# Antibody side chains against a DUF2442 domain protein

The target was a DUF2442 domain-containing protein from Pseudomonadota. Its binding site combined exposed strands with neighboring loops rich in charged residues, and the binder was an antibody Fv.

Target sequence: MKSTPTPWTHVGITTEELAVTFGPGRLKHEVTVPAGTKCRKLDGGDNPWVVSDLTFIADKNGGIYWDADHYGIRIPEEKITDIQPHG

Starting Fv: VH: EVQLVQSGAEVKKPGDSLKISCKGSGYNFASHSIGWVRQKPGKGLEWMGIIFVIRSKTRYSPSSLGQVSISVDKSISTAYLQWSSLKASDTAMYYCARANVIIRDGDVSEFLAYWGQGTLVTVSS VL: QSVLTQPPSVSAAPGQKVTISCSGSNSNIGIYAVSWYQQLPETAPKLLIYEDNKRASGIPDRFSGSKSGTSATLGITGLQTGDEADYYCGTMEYIKKTMVFGTGTKVTVL

The two are predicted to dock like this:
Amino acid sequence: MKSTPTPWTHVGITTEELAVTFGPGRLKHEVTVPAGTKCRKLDGGDNPWVVSDLTFIADKNGGIYWDADHYGIRIPEEKITDIQPHG
Amino acid sequence: EVQLVQSGAEVKKPGDSLKISCKGSGYNFASHSIGWVRQKPGKGLEWMGIIFVIRSKTRYSPSSLGQVSISVDKSISTAYLQWSSLKASDTAMYYCARANVIIRDGDVSEFLAYWGQGTLVTVSS
Amino acid sequence: QSVLTQPPSVSAAPGQKVTISCSGSNSNIGIYAVSWYQQLPETAPKLLIYEDNKRASGIPDRFSGSKSGTSATLGITGLQTGDEADYYCGTMEYIKKTMVFGTGTKVTVL
């Protein structure tokens, strides 16, 4: 069940393929985020960019997809391009 | 295997134009960035700029901005470095390199994992 | 222009250890991981170390890297004549939005 989405202020895409480690707590996931993957900039906080298009994750029922959808895959702003405002 | 193959050595005069190439193979060319590195005779490595191939976005070092142009032709997996008017001070070895990027909990590591063989450009009168 | 400072040269006898420092700032080494490159005479550079301390494929364990604060160090133990080369550190630079290299260090085997 999804809660009301956190407001976002901008959209953008990843600059290149990124090997990303993410996840809650000590148990981390390793994923390859494709170049050109859609991201959104959440309102507030440090490192607010998260991957918004998760279609590259094959197992929609697995823990990687669940953690990406609920906690987010964070991308530093220097790896985001085509930034456009909107929310 | 990932390979970057550069065009051959060039001997030019001041004022000449030049376009040198870097052809990538063994990977999805559009998914990675290509950087250019200059090494003048007897000197160290100098980062010139990068092209983020997916959207053809470039970023230049301050010394390269306005002095040289970086571009790609994705259809033939080739990046280019181009001058409209060479100077004697452009005499150098020019390398292309493919960057790899690793992000761990937001911390970024970018490094040049694969290098071309270099293109020697000699500019003299 | 480089923002990362390295000693111009270091030397030692075969079998000895050398270390190469790389001094940066809070806008580069202080926030980004460091990589190291070896350039043998008349050849292209090659990656030695990435993510501060991880060896690239095929690099023997006598090459090591470390980072503390705004400085990084490359160590070479069991020095061999084949290690005579120029060595460069590299990292991202936040203010300039670029990658930057160190000034380079020539290793000489006595």

All structures and outcomes here were computed, and none was tested experimentally. Binder residues carry H: or L: for the heavy or light chain, numbered sequentially along each, while target residues have no prefix.

In the starting model, CDR-H3 ran alongside a target strand, forming backbone hydrogen bonds with A19 and T21. CDR-H1 met E16 and E17, and CDR-H2 covered T15 and reached D82. Each step changed the working design, the best one so far, and was compared with it.

## Heavy-chain polar contacts and the D82 edge

Step 1, H:S33R + H:R55N + H:R104G + H:G106H, ranked far worse. H:S33 had hydrogen-bonded to E16, H:R55 had formed a salt bridge with D82 while lying against I13, and H:R104 had hydrogen-bonded to T21. H:G106 had only grazed N47 and P76. The variant could not be placed reliably, and no single swap could be blamed.

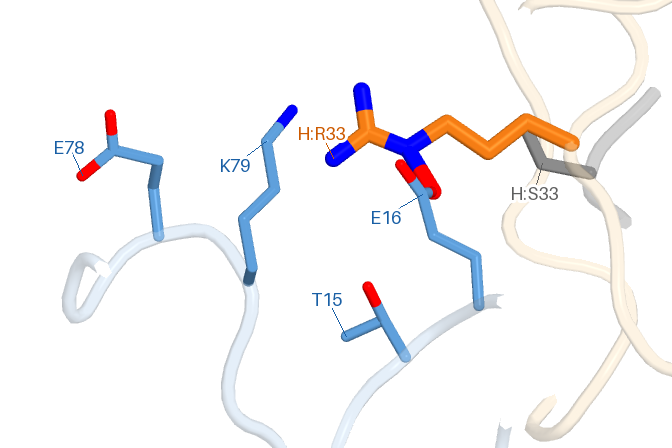
H:S33R near T15, E16, E78 and K79, with the old side chain gray, the new one orange and target residues blue. Dashes in these pictures mark polar contacts in a single prediction; the text counts only contacts that most of the models share.

Step 2, H:K57E, was computed to be strongly unfavorable. The CDR-H2 lysine had paired with D82, whereas the glutamate touched and hydrogen-bonded to H70 in a different binding arrangement. Putting an acid opposite D82 plausibly turned attraction into repulsion in this background.

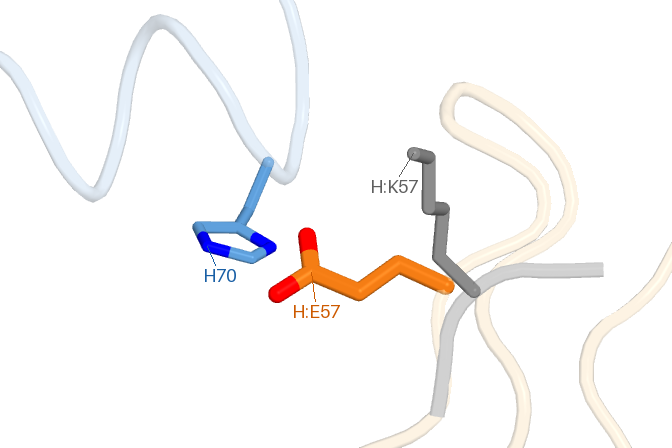
H:K57E near H70, with the old binder superimposed on the new pose.

Step 3, H:K57H, ranked worse. Histidine, shorter and mostly neutral, replaced the D82 salt bridge with no lasting contact. The binder moved, and although H:E110 no longer sat close to the like-charged E16, that relief evidently did not compensate.

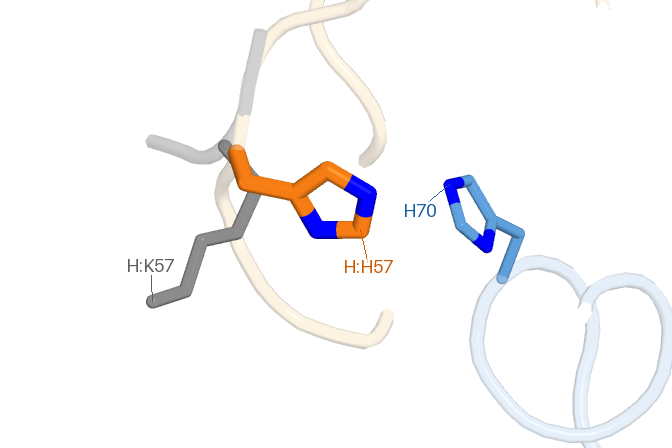
H:K57H and target H70, with the old binder overlaid on the new pose.

Step 4, H:R55E, was predicted to destabilize the complex severely. Arginine had offered both a long stem against I13 and a positive tip for D82, and no dependable arrangement emerged without it. Glutamate probably suited neither role, being shorter and oppositely charged. The starting Fv remained the working design.

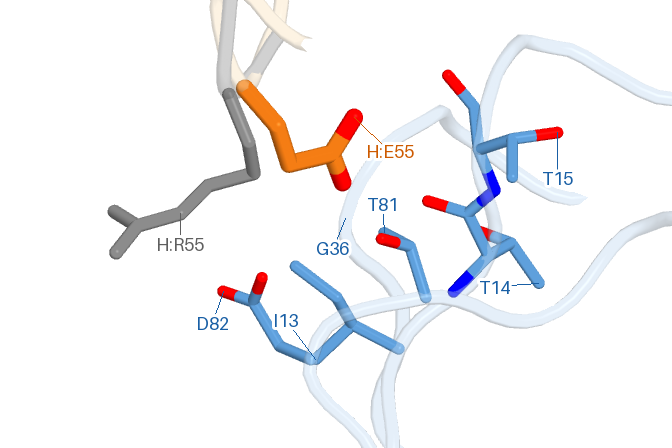
H:R55E near I13, T15, T81 and D82, with the variant overlaid on the earlier pose.

## CDR-H1 and the surface around T15 and A35

Step 5, H:S31N + L:I29P, was predicted to bind more tightly and became the working design. H:N31 kept the serine's backbone hydrogen bond with E17 and also reached A35, while the CDR-L1 position made no persistent contact before or after. Elsewhere, H:R55 gained contact with T81 and L:K97 with E78, but the H:K57 salt bridge to D82 and the L:Y32 hydrogen bond to E78 disappeared. Asparagine's extra reach may have helped, though an indirect effect of the proline could not be excluded.

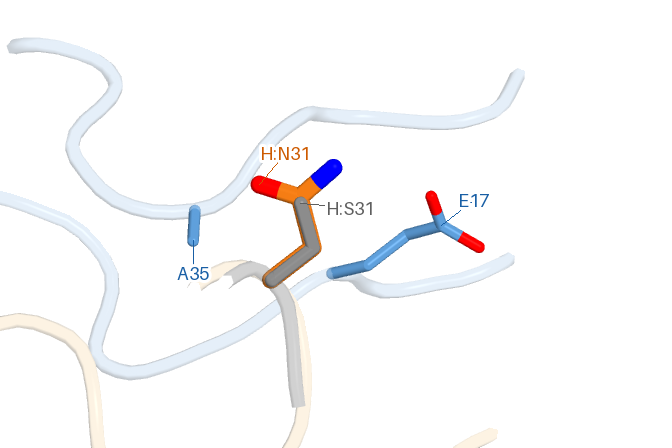
H:S31N beside E17 and A35.

Step 6, H:I54L + H:D105S, came out as highly unfavorable in the calculation. H:I54 had rested on T15 and A35, but the leucine met P7 and L42 as the binder shifted. H:D105 had supplied a backbone hydrogen bond to T21 and a salt bridge to K28, both residues that the serine merely brushed. H:V101 also left E16, and H:V108 left P76. Altered branching, lost charge or both could have unsettled the fit.

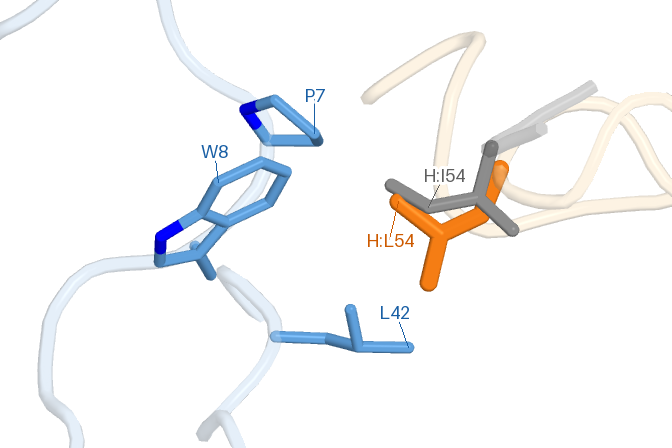
H:I54L near P7, W8 and L42, with the old binder superimposed on the new pose.

## The CDR-H2 and CDR-H3 contact patches

Step 7, H:S33A + H:F52L + H:I103V + H:G106Y, ranked much worse. It removed the hydroxyl that bonded to E16 and the ring covering T15 and E16, shortened the isoleucine lying against L18, V20 and P76, and added bulk beside P76. With no trustworthy model of the complex, these possible costs could not be separated.

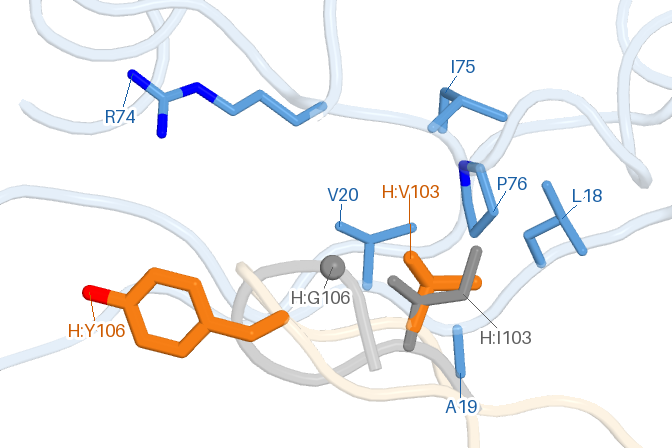
H:I103V and H:G106Y near L18, A19, V20, R74 and P76.

Step 8, H:F52N, was predicted to bind more weakly. Asparagine still touched T15 and added a hydrogen bond to its backbone, but lost phenylalanine's contact with E16. H:N31 gained packing against E17, while H:R55 left I13 and H:R59 approached the like-charged K79. A new hydrogen bond apparently could not make up for the ring's broad coverage.

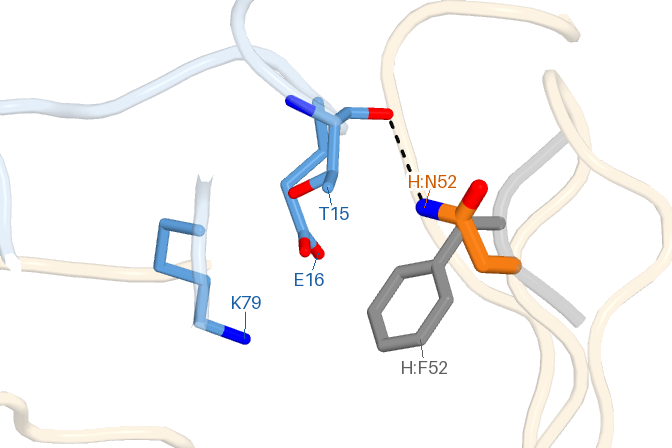
H:F52N beside T15, E16 and K79.

For step 9, H:F52H + H:E110M, the prediction was sharply unfavorable, with no well-defined binding arrangement. A smaller, more polar ring replaced the one over T15 and E16. Methionine removed the charge of H:E110 near E16, but with it the salt bridge to K79. Either swap could have been responsible.

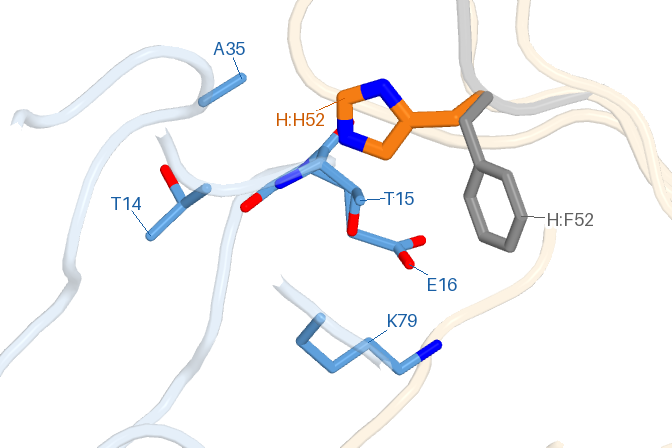
H:F52H near T15, E16, A35 and K79, with the variant overlaid on the earlier pose.

Step 10, H:I54V + H:D105T, also ranked far worse. Valine preserved the contacts with T15 and A35, but threonine lost the K28 salt bridge and the backbone bond to T21, and the binder shifted. As in step 6, the aspartate's loss was a possible cause, but it was never tested apart from a swap at H:I54.

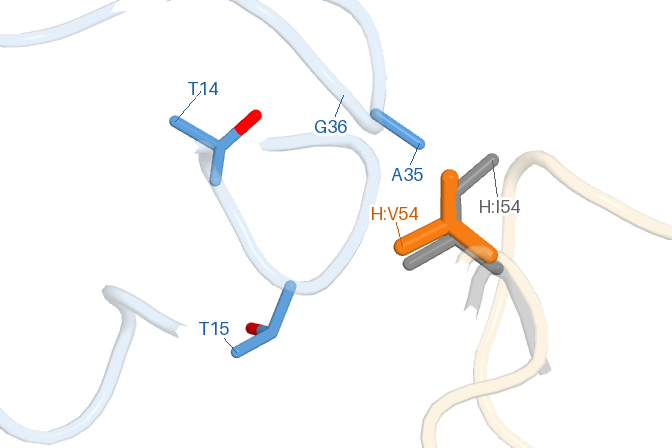
H:I54V beside T14, T15, A35 and G36.

## The rim near P76 and its neighbors

Step 11, H:A30V + H:S33E + H:R55P + H:G106K, was predicted to be heavily destabilizing and left the binder's position uncertain. Glutamate put an acid where serine had bonded to E16, and proline removed the arginine spanning I13, T81 and D82. The other swaps enlarged residues that had only skimmed A35 and P76. Repulsion, lost contacts and crowding were all possible explanations.

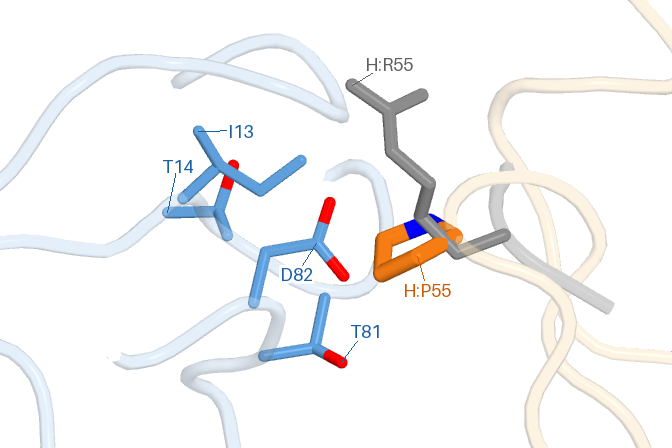
H:R55P near I13, T14, T81 and D82, with the variant superimposed on the earlier pose.

Step 12, H:G106W + H:E110Y, fell far behind the working design in the ranking, again without a reliable complex. Tryptophan replaced a glycine at the edge of P76, and tyrosine removed the acid paired with K79. Glycine can adopt backbone angles that other residues resist, so its slight contact did not necessarily make it free to change.

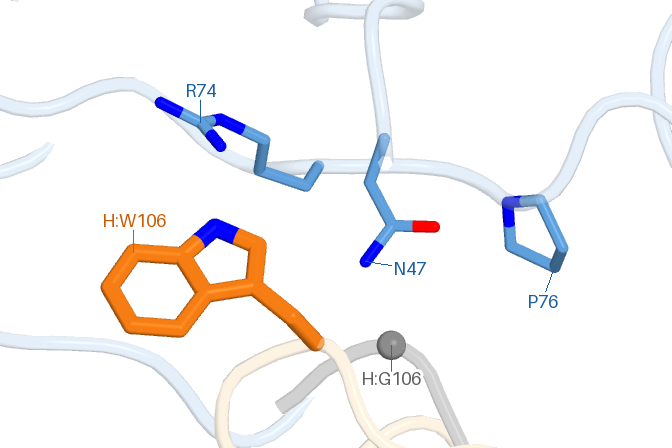
H:G106W near N47, R74 and P76.

Step 13, H:S33V + H:G106A + H:V108S + L:K97D, was computed to be very unfavorable. The E16-binding hydroxyl was gone, the glycine gained a methyl group, and a polar serine replaced the valine against P76. In CDR-L3, an acid replaced the lysine touching E78, inviting repulsion. No convincing placement was found to distinguish these effects.

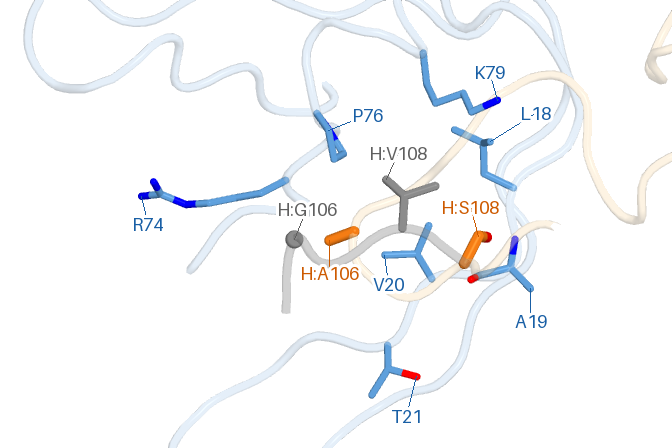
H:V108S and H:G106A near L18, V20, T21, P76 and K79, with the variant overlaid on the earlier pose.

## Around E16, K79 and T81

Step 14, H:A99K, was predicted to stabilize the complex and was carried forward. The CDR-H3 alanine had made no regular contact, whereas lysine reached E16 and formed a salt bridge. The close approach of H:E110 to E16 disappeared, and H:N31 gained hydrogen bonds to E17 and the backbone of A35. Giving E16 a positive partner probably outweighed the new lysine's proximity to K79.

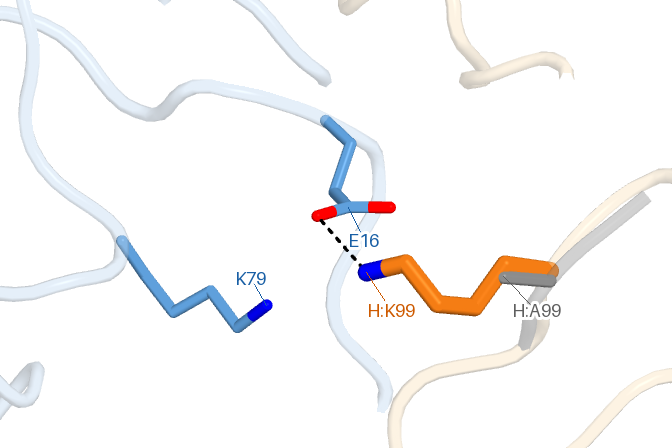
H:A99K beside E16 and K79.

Step 15, H:K57E + H:D107S + L:V34Y + L:K96R, ranked better, and all its swaps entered the working design. H:K57 had by then only grazed T81, and the glutamate hydrogen-bonded to it. The other swapped positions had no consistent target contact before or after. H:R59 gained a hydrogen bond to the backbone of E78, while H:D105 lost its backbone bond to T21, H:V108 left P76, and H:E110 again lay near E16.

The contrast with step 2 suggested that context mattered, since this time the lysine had no D82 salt bridge to lose. Still, the gain could not be credited to H:K57E alone.

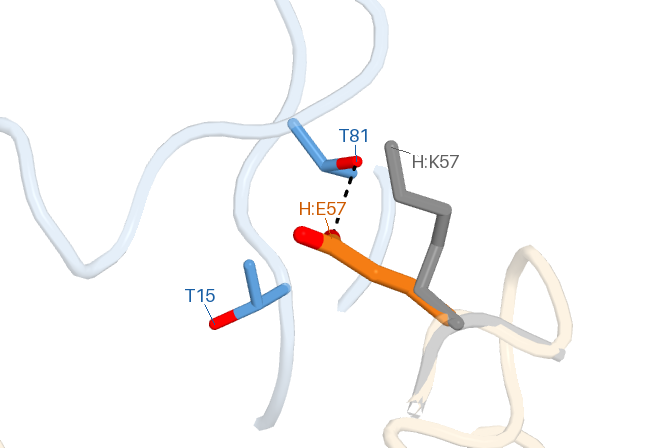
H:K57E near T15 and T81.

Step 16, H:F52Y + L:K97H, ranked about the same and was not kept. Tyrosine covered T15 and E16 as phenylalanine had, and histidine maintained the contact with E78. This fitted the idea that a large aromatic ring suited H:52.

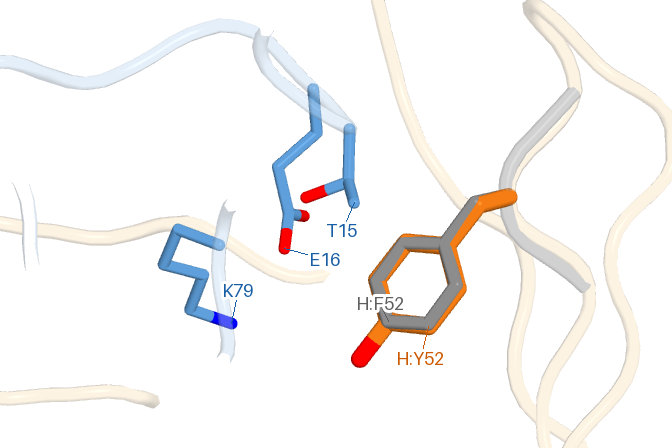
H:F52Y beside T15, E16 and K79.

## What the target wanted from a binder

The best design was the one from step 15, carrying H:S31N + H:K57E + H:A99K + H:D107S + L:I29P + L:V34Y + L:K96R. It ranked far better than the start, and its interface was predicted with confidence.

Final Fv: VH: EVQLVQSGAEVKKPGDSLKISCKGSGYNFANHSIGWVRQKPGKGLEWMGIIFVIRSETRYSPSSLGQVSISVDKSISTAYLQWSSLKASDTAMYYCARKNVIIRDGSVSEFLAYWGQGTLVTVSS VL: QSVLTQPPSVSAAPGQKVTISCSGSNSNPGIYAYSWYQQLPETAPKLLIYEDNKRASGIPDRFSGSKSGTSATLGITGLQTGDEADYYCGTMEYIRKTMVFGTGTKVTVL

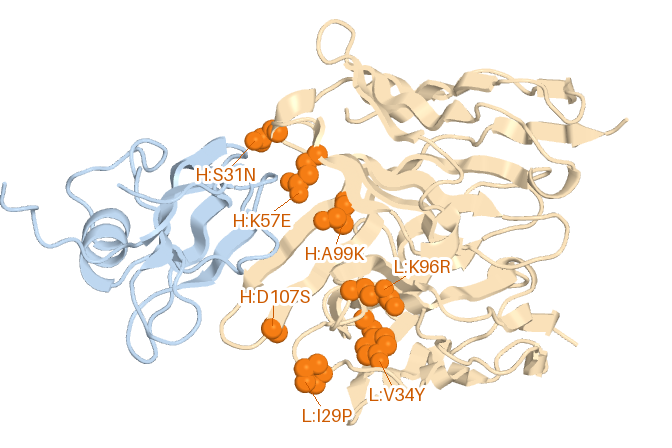
The final complex, with the target pale blue, the binder pale orange and side chains differing from the start as orange spheres.

The predictions favored a CDR-H3 paired backbone to backbone with A19 and T21, with hydrophobic H:V101 and H:I103 covering L18, V20 and P76 between them. Beside it, they favored a large aromatic at H:52 over T15 and E16, with H:I54 against T15, A35 and G36.

Around that core, the best-supported charges were H:K99 for E16 and H:R55 for D82, each tested by a lone swap. The final model also paired H:R104 with E30 and H:E110 with K79. Hydrogen bonds ran from H:N31 to E17 and A35, H:S33 to E16, H:E57 to T81, and H:R59 and L:Y32 to E78.

The predictions argued against an acid at H:55, a small polar residue at H:52, and replacing H:K57 while it still bridged to D82. Every variant that changed H:S33, H:I54, H:D105, H:G106 or H:E110 also ranked far worse, but always with other swaps present, so the case for preserving each of those was less certain.